Researcher: The target is a virion structural protein from an unclassified member of the Caudoviricetes.
Target sequence: MLRDRTIVIDSKEEFYDKYVRYMTTQILRDIRSEMELDDYGGNYANVKYDSSGAAWFEIHVSHILTKELKLSLREAMGKHGWLIEIIDEASPTNETGESIVTRIKIYLTHGELVR
Starting binder, a 64-residue minibinder: SERIEFLKRPLTNFVMEITGLSREEAEDLVDRALSYAKSVLGDNVDDLEEMPELMIEFIYQELQ

Co-folded model of the target and the binder:
Amino acid sequence: MLRDRTIVIDSKEEFYDKYVRYMTTQILRDIRSEMELDDYGGNYANVKYDSSGAAWFEIHVSHILTKELKLSLREAMGKHGWLIEIIDEASPTNETGESIVTRIKIYLTHGELVR
Amino acid sequence: SERIEFLKRPLTNFVMEITGLSREEAEDLVDRALSYAKSVLGDNVDDLEEMPELMIEFIYQELQ
């Protein structure tokens, strides 16, 4: 029953922006929790490398991200010196019903190319 | 599918926070938004970037 609630006075764009900000906060909280679980005194256990010498670790978040959410998340992480790459899993998992919703690469270099 | 649950739960929580609706009321609104988004996307329901946008549009309209 929504009759007497003046619950949404926003424009459509303002309402969507509220969603983006809300979700960004929730995802950042999840990322922080995952990074803290993997942190062994500043040495992340699952660091990966490529041939260029870039180093990153990957976490999984249980969120599906819109384009604007991805931009908001990149900006928020960037303010703290983290470069990230967001990878949506497009493949359904048929064998066990397992699915990976979103994989985030968090680069360990601060602000510059790996070289 | 399980991927859809990863859409519904965060949206339900968002709706509850911004509107004050009960969990049951928010879940009903989100379920209807999902049905709307599926009808628009048809065979492209696995295109998860558009689905949340359509659901938010539906929710916004219902809250006017």
Every structure and every binding outcome discussed here is computed from models of the two proteins together; none is measured.

Researcher: The first mutant is F14Q/P52A/L63Y. In helix 1 of the binder, F14 packs against target F15, K18, Y19 and Y22. In helix 3, P52 touches target T66, and L63 touches target V8 and F15. Would you be able to tell me whether F14Q/P52A/L63Y damages the interface between this binder and the target?

Modeller: Yes, binding is predicted to suffer badly. The model finds no reliable placement for the mutant, so there are no new contacts to read. Q14 probably contributes, since a polar side chain replaces an aromatic one among target aromatics, but the three edits aren't separated. An edit is carried forward only when its mutant is predicted to beat the current lead, so the starting design remains the lead.

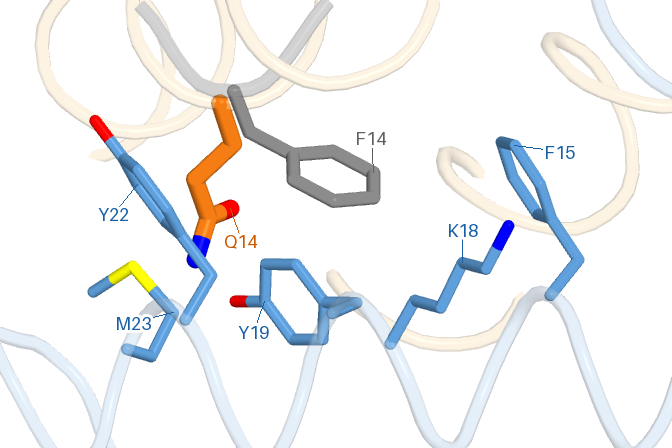
F14Q, with the mutant laid onto the earlier pose, near target F15, K18, Y19, Y22 and M23; the old side chain is gray, the new one orange and the target's residues blue. Each close-up shows one of several predicted models, with close polar atoms joined by dashes; the text counts only contacts that most of the models share.

Researcher: Next is L11M/P52L/E53Q. L11, in helix 1, packs on target Y19; P52 packs on target T66; E53, in helix 3, packs on target Y16. Indicate whether L11M/P52L/E53Q raises, lowers or preserves binding to the target.

Modeller: Preserves it, by prediction, so the lead doesn't change. M11 loses its steady contact and Q53 keeps only a faint one with target Y16 and E68. L52 reaches target Y19 as well as T66. Its larger oily side chain may offset those losses, though the binder's E49 also gives up a salt bridge with target K70.

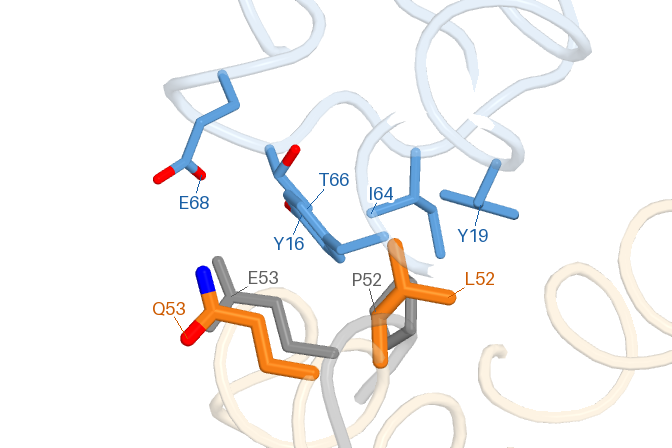
P52L and E53Q beside target Y16, Y19, I64, T66 and E68.

Researcher: Would L48V/I59Y/L63I make the binder better? L48 sits in the loop before helix 3 and packs on target I64. I59 and L63, both in helix 3, pack on target F15, and L63 also meets V8.

Modeller: Probably not; it looks much worse, and the predicted pose is lost. Two of these edits swap one oily side chain for another, so polarity can't be the whole story. The contacts don't show which edit is responsible.

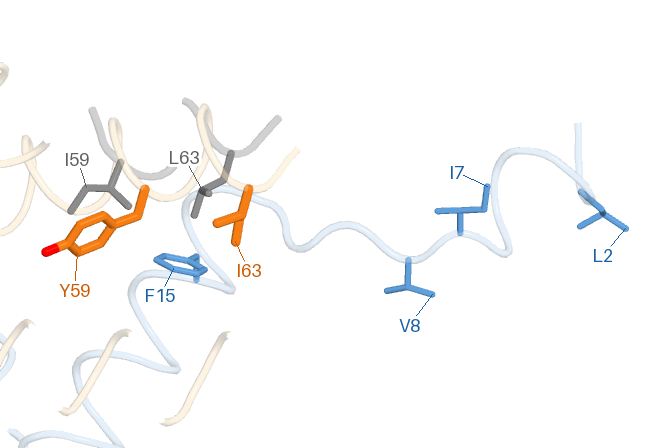
L63I and I59Y near target L2, I7, V8 and F15.

Researcher: Now E25S/Y60Q/Q64R. E25, in helix 2, has no steady target contact, and Q64, near the binder's end, only grazes target V8 and D10. Y60, in helix 3, packs on target V8, D10, S11, K12 and F15 and hydrogen-bonds to the backbone of D10 and K12. Would you be able to tell me whether E25S/Y60Q/Q64R damages the interface?

Modeller: Yes, the predicted loss is large, and the model can't place the mutant with confidence. Y60 has by far the most to lose of the three, and Q60 lacks its aromatic ring. That makes it a reasonable suspect, not a proven one.

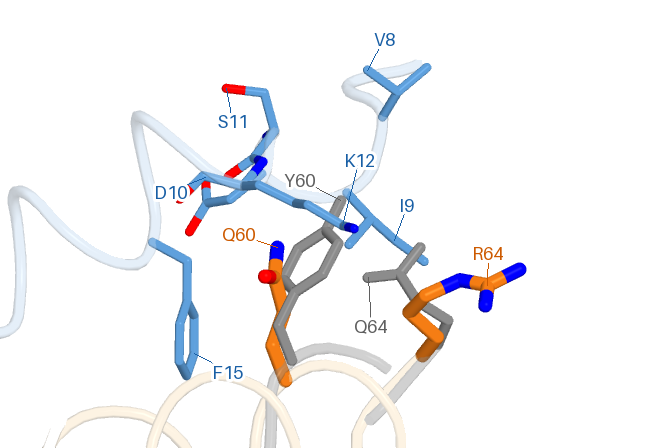
Y60Q and Q64R near target V8, I9, D10, S11, K12 and F15.

Researcher: Take F14P/T19Q/E49D. F14 has the four contacts already described. T19, further along helix 1, packs on target I7. E49, at the start of helix 3, forms a salt bridge with target K70 but also sits near the like charge of target D88. Indicate whether F14P/T19Q/E49D raises, lowers or preserves binding.

Modeller: Lowers it, by a wide predicted margin, with no dependable pose. Proline tends to disrupt a helix and P14 also removes the aromatic ring, so it may well matter most. The trial can't confirm that.

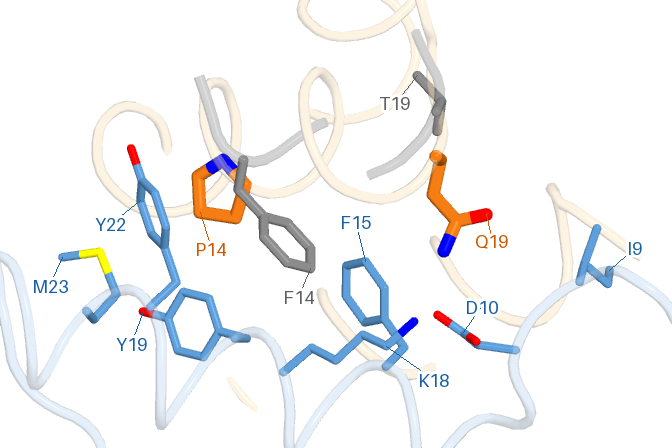
F14P and T19Q near target I9, D10, F15, K18, Y19, Y22 and M23.

Researcher: Would E53D/E62R/L63R make the binder better? E53 packs on target Y16, L63 on target V8 and F15, and E62, also in helix 3, has no steady contact.

Modeller: Probably not; it looks far worse, and the modelled complex loses its defined arrangement. R63 would put a positive charge where an oily side chain met target V8 and F15, a likely mismatch. The other two edits could still share the blame.

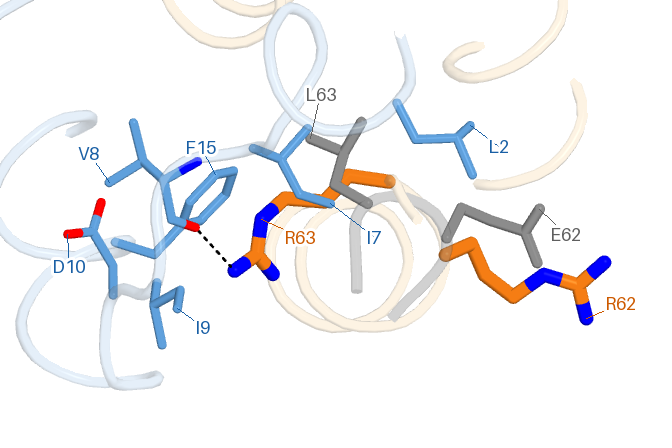
L63R and E62R near target L2, I7, V8, I9, D10 and F15.

Researcher: Next, R3Q/F6W/P52Y. R3, near the start of helix 1, lightly touches target I64, E89 and A90. F6, one turn on, packs on target S62 and V101, and P52 packs on target T66. Would you be able to tell me whether R3Q/F6W/P52Y damages the interface?

Modeller: Yes, binding is expected to suffer, though the pose survives. W6 packs on target S62 and I100, and Q3 only brushes I100. Y52 gains target Y19, including a hydrogen bond, and keeps T66. Meanwhile E49 loses its salt bridge with target K70 and E53 loses target Y16. The bulkier side chains may disturb their neighbors.

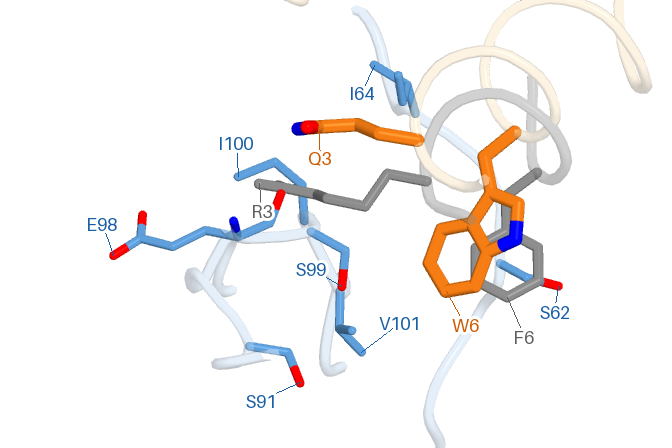
F6W and R3Q near target S62, I64, S91, E98, S99, I100 and V101.

Researcher: Indicate whether L48Q/E53G/Y60N raises, lowers or preserves binding. L48 packs on target I64, E53 on target Y16, and Y60 covers the V8 to F15 stretch of the target.

Modeller: Lowers it greatly, by prediction, and no trustworthy pose emerges. All three edits shrink a side chain or make it more polar at a contact point, so lost packing is the likely theme. How much each contributes is unknown.

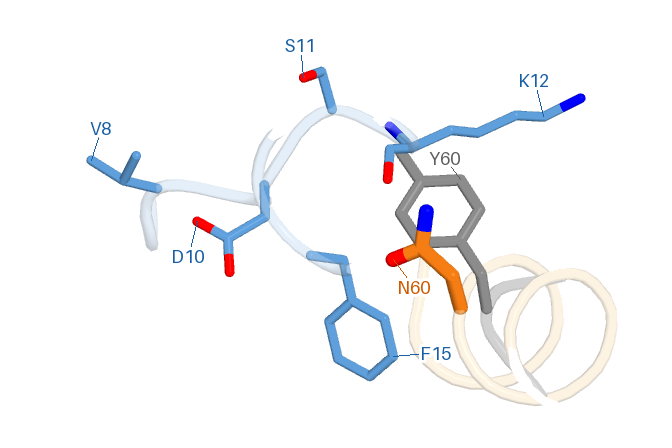
Y60N near target V8, D10, S11, K12 and F15.

Researcher: Would R3Y/P10L/F14Y make the binder better? R3 has its light touches on target I64, E89 and A90. P10, in helix 1, packs on target M23, and F14 packs among target F15, K18, Y19 and Y22.

Modeller: Probably not; it looks far worse, again without a confident pose. Y14 keeps the ring and adds a hydroxyl, which might sit poorly in an oily contact. With three edits together, that stays a guess.

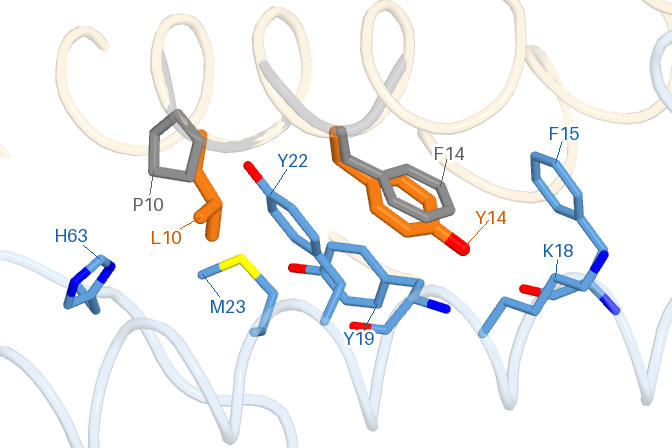
F14Y and P10L, with the mutant laid onto the earlier pose, near target F15, K18, Y19, Y22, M23 and H63.

Researcher: Now three acids in helix 3: I56E/Y60E/L63E. I56 packs on target F15, Y16 and Y19; Y60 and L63 both reach target V8 and F15. Would you be able to tell me whether I56E/Y60E/L63E damages the interface?

Modeller: Yes, the predicted damage is severe, and the binding pose can't be pinned down. Three negative charges replace two oily side chains and an aromatic one, and burying charge against such a surface is usually costly. The trial doesn't say whether any single acid would be tolerated.

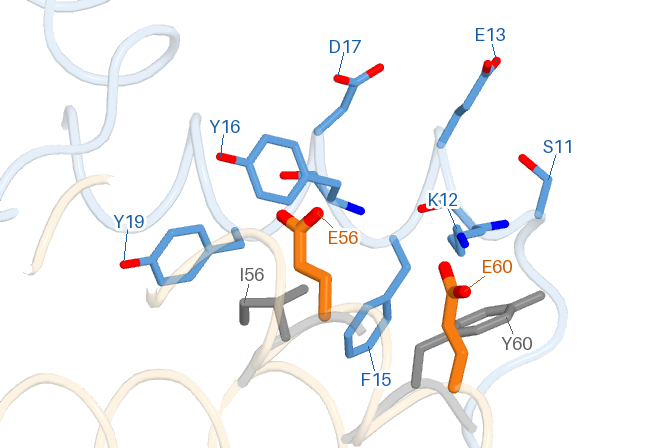
Y60E and I56E, with the mutant laid onto the earlier pose, near target S11, K12, E13, F15, Y16, D17 and Y19.

Researcher: Indicate whether R3Y/F6I/E53R raises, lowers or preserves binding. R3 barely contacts the target, F6 packs on target S62 and V101, and E53 packs on target Y16.

Modeller: Raises it, by prediction. R53 keeps target Y16 and adds a salt bridge with target E68, a sensible pairing of opposite charges. I6 shifts to target H63 and I64, while Y3 has no steady contact. E49 trades its K70 salt bridge for packing on target K67. The edits aren't separated, but all three carry forward: the current lead now has Y3, I6 and R53.

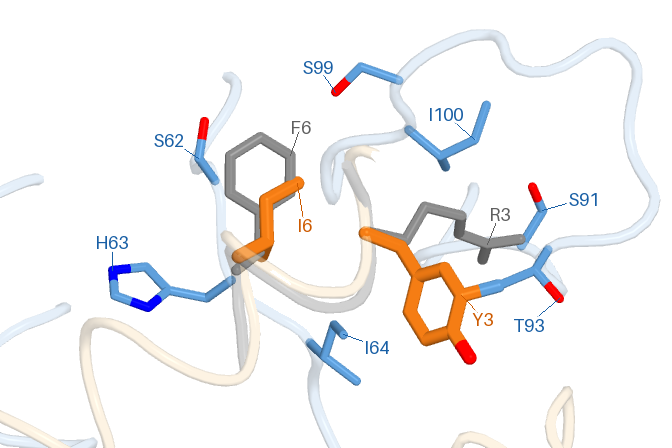
F6I and R3Y near target S62, H63, I64, S91, T93, S99 and I100.

Researcher: On that lead, would F14V/L48N/L63F make the binder better? F14 and L63 keep their earlier contacts, and L48 now packs on target I64 and A90.

Modeller: Probably not; it looks far worse, and the model loses confidence in the pose. V14 is smaller and not aromatic, and N48 is polar where the target is oily. Either could contribute, but the result doesn't choose between them.

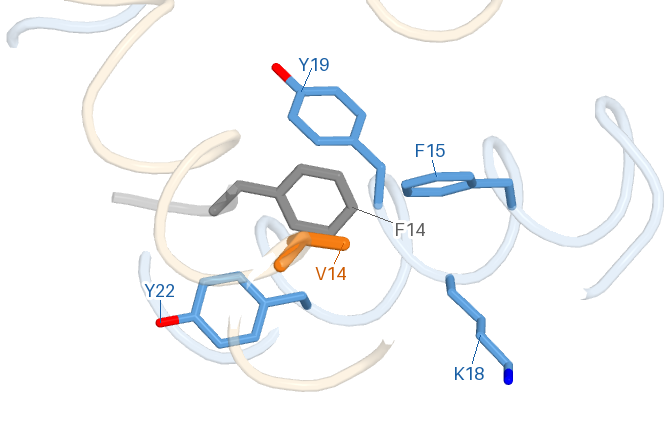
F14V near target F15, K18, Y19 and Y22.

Researcher: Next, E2R/P10D/E49D. E2, at the start of helix 1, grazes target S99. P10 packs on target M23. E49 packs on target T66 and K67, hydrogen-bonds to the backbone of K67 and sits near the like charge of E68. Would you be able to tell me whether E2R/P10D/E49D damages the interface?

Modeller: No, it likely benefits predicted binding. D10 keeps target M23 and gains a hydrogen bond to target H63, a plausible polar match. The binder's R9 now hydrogen-bonds to H63 and to the backbone of S62, and Y3 packs on I64. D49 keeps T66 and the K67 backbone bond, while R2 still only grazes S99. L7 loses I64, and E57 loses a salt bridge with K12. No edit is isolated, but R2, D10 and D49 all join the current lead.

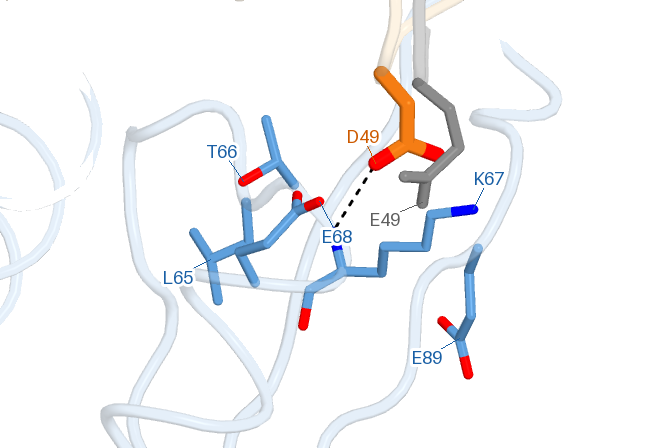
E49D near target L65, T66, K67, E68 and E89.

Researcher: Indicate whether D49E/Y60E/Q61S raises, lowers or preserves binding. D49 has the contacts you just gave. Y60 still covers target V8, D10, S11, K12 and F15, with a hydrogen bond to the backbone of D10. Q61, beside it in helix 3, grazes target K12.

Modeller: Preserves it, by prediction, so the lead stands. E49 recovers packing on target K67, and the binder's L7 regains I64. E60 keeps only F15, S61 has no steady contact, and D10 no longer packs on H63. The contacts don't explain why so much lost packing at position 60 costs so little here.

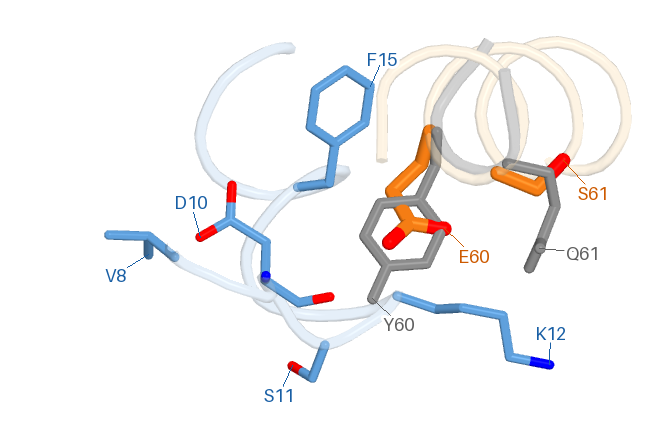
Y60E and Q61S near target V8, D10, S11, K12 and F15.

Researcher: Would R9W/F14V/T19Y make the binder better? R9 hydrogen-bonds to target H63 and the S62 backbone, F14 packs on its four target residues, and T19 has no steady contact in this lead.

Modeller: Probably not; it looks far worse, even though a pose can be read this time. Y19 gains target V8, F15 and a hydrogen bond to D10. W9 loses both of R9's hydrogen bonds, and V14 keeps target Y19 and Y22 but drops F15 and K18. The smaller side chain at 14 probably fills less of that site.

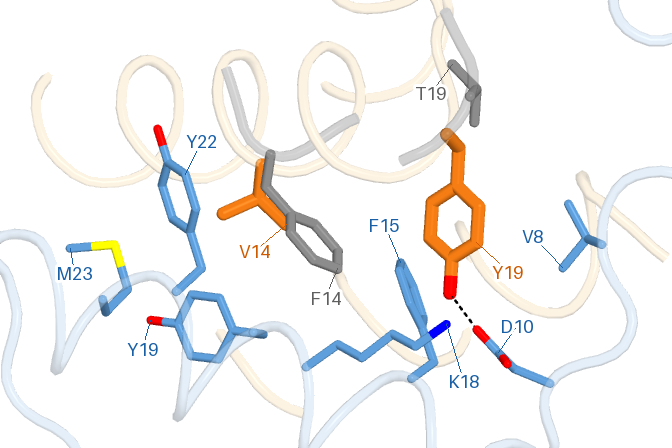
F14V and T19Y near target V8, D10, F15, K18, Y19, Y22 and M23.

Researcher: Now R32K/R53F/I59Y. R32, in helix 2, has no steady contact, R53 packs on target Y16, and I59 packs on target F15. Would you be able to tell me whether R32K/R53F/I59Y damages the interface?

Modeller: Yes, predicted binding likely suffers. Yet F53 still packs on target Y16 and Y59 on F15, L7 regains I64, and E57 regains its salt bridge with K12. The contact pattern doesn't account for the drop.

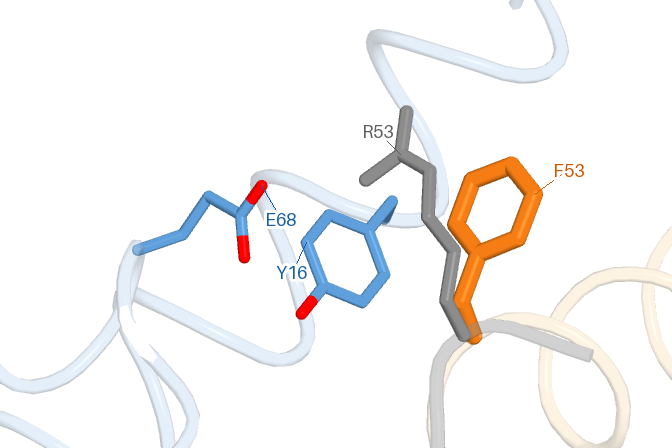
R53F near target Y16 and E68.

Researcher: Indicate whether E25R/R32T/E62L raises, lowers or preserves binding. None of the three old residues has a steady target contact.

Modeller: Preserves it, by prediction, and the lead is unchanged. The new residues make no steady contact either. These positions probably lie outside the working interface.

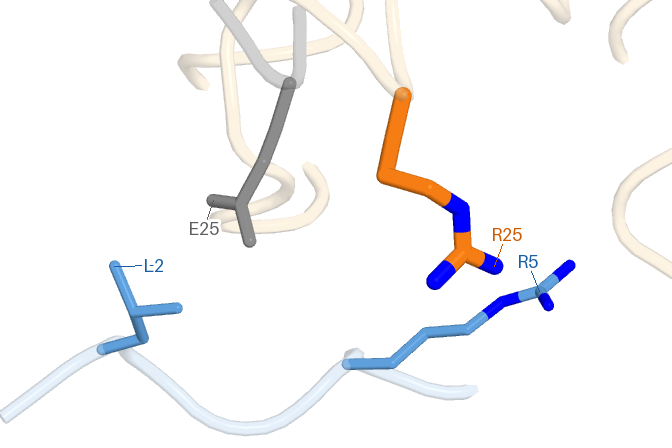
E25R near target L2 and R5.

Researcher: Would T19E/I59W/E62W make the binder better? I59 packs on target F15; T19 and E62 have no steady contact.

Modeller: Probably not; it looks worse. W59 still packs on target F15, but the binder's F14 and I18 both lose that residue. The bulk of tryptophan may crowd them out. E57 regains its salt bridge with target K12, apparently without making up the difference.

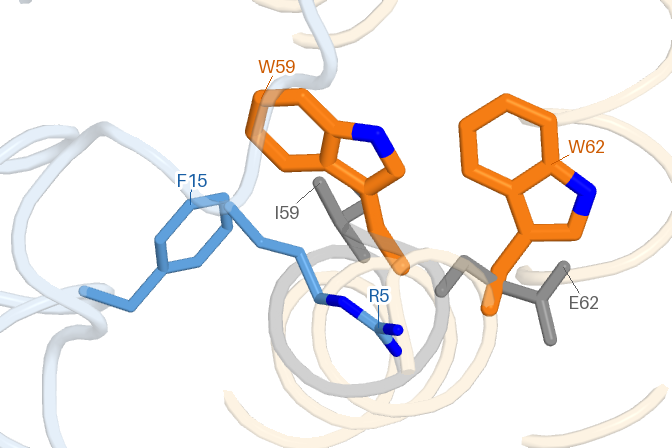
I59W and E62W near target R5 and F15.

Researcher: Then L11P/Y60F/E62R. L11 packs on target Y19, Y60 has its broad contacts and the D10 backbone hydrogen bond, and E62 has no steady contact. Would you be able to tell me whether L11P/Y60F/E62R damages the interface?

Modeller: Yes, the predicted harm is large, with no reliable pose. Proline inside helix 1 is a likely cause because it tends to break helices, but F60 also loses the tyrosine hydroxyl, and the two aren't separated.

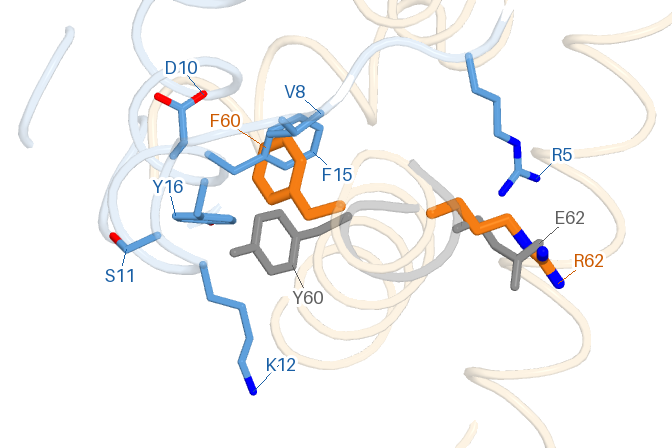
Y60F and E62R, with the mutant laid onto the earlier pose, near target R5, V8, D10, S11, K12, F15 and Y16.

Researcher: Where does that leave the best design?

Modeller: It is the lead carrying E2R, R3Y, F6I, P10D, E49D and E53R, predicted to bind far better than the start, with a confidently modelled interface.
Final design: SRYIEILKRDLTNFVMEITGLSREEAEDLVDRALSYAKSVLGDNVDDLDEMPRLMIEFIYQELQ

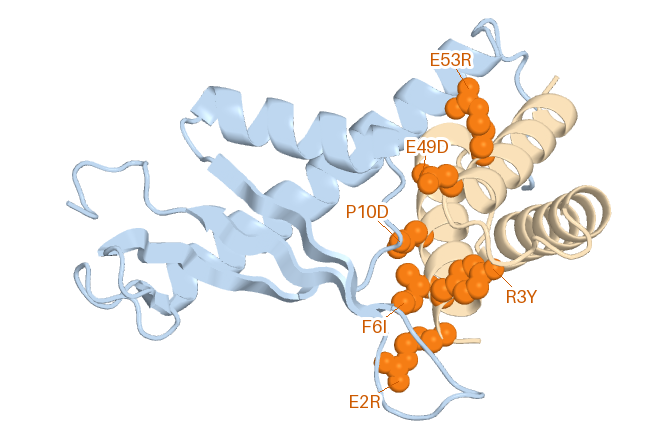
The whole final complex, target pale blue and binder pale orange, with the side chains that differ from the start as orange spheres.

Researcher: So what does this target want from a binder?

Modeller: The predictions favor two binder helices carrying an oily, partly aromatic face. In helix 1, F14 belongs among target F15, K18, Y19 and Y22; every mutant that replaces it fares far worse, though always alongside other edits. In helix 3, I56, I59 and L63 gather around target F15. Changes at 63 always accompany large losses, even oily ones, and larger aromatics at 59 never help. L48 is also best left oily against target I64.

Around that core, polar groups seem useful where they have partners: D10 and R9 with target H63, and an acid at 49 with the K67 backbone, where D and E look interchangeable in the current lead. R53 suits the spot beside target Y16 and E68, while isoleucine at 6 fares better than tryptophan in the mixtures tried.

Y60 makes the broadest contacts, and most mutants changing it collapse, yet one with E60 holds, so its importance stays uncertain. The predictions advise against proline within helix 1 and clusters of charge on the oily face. Positions 25 and 32 have little effect that can be traced to them.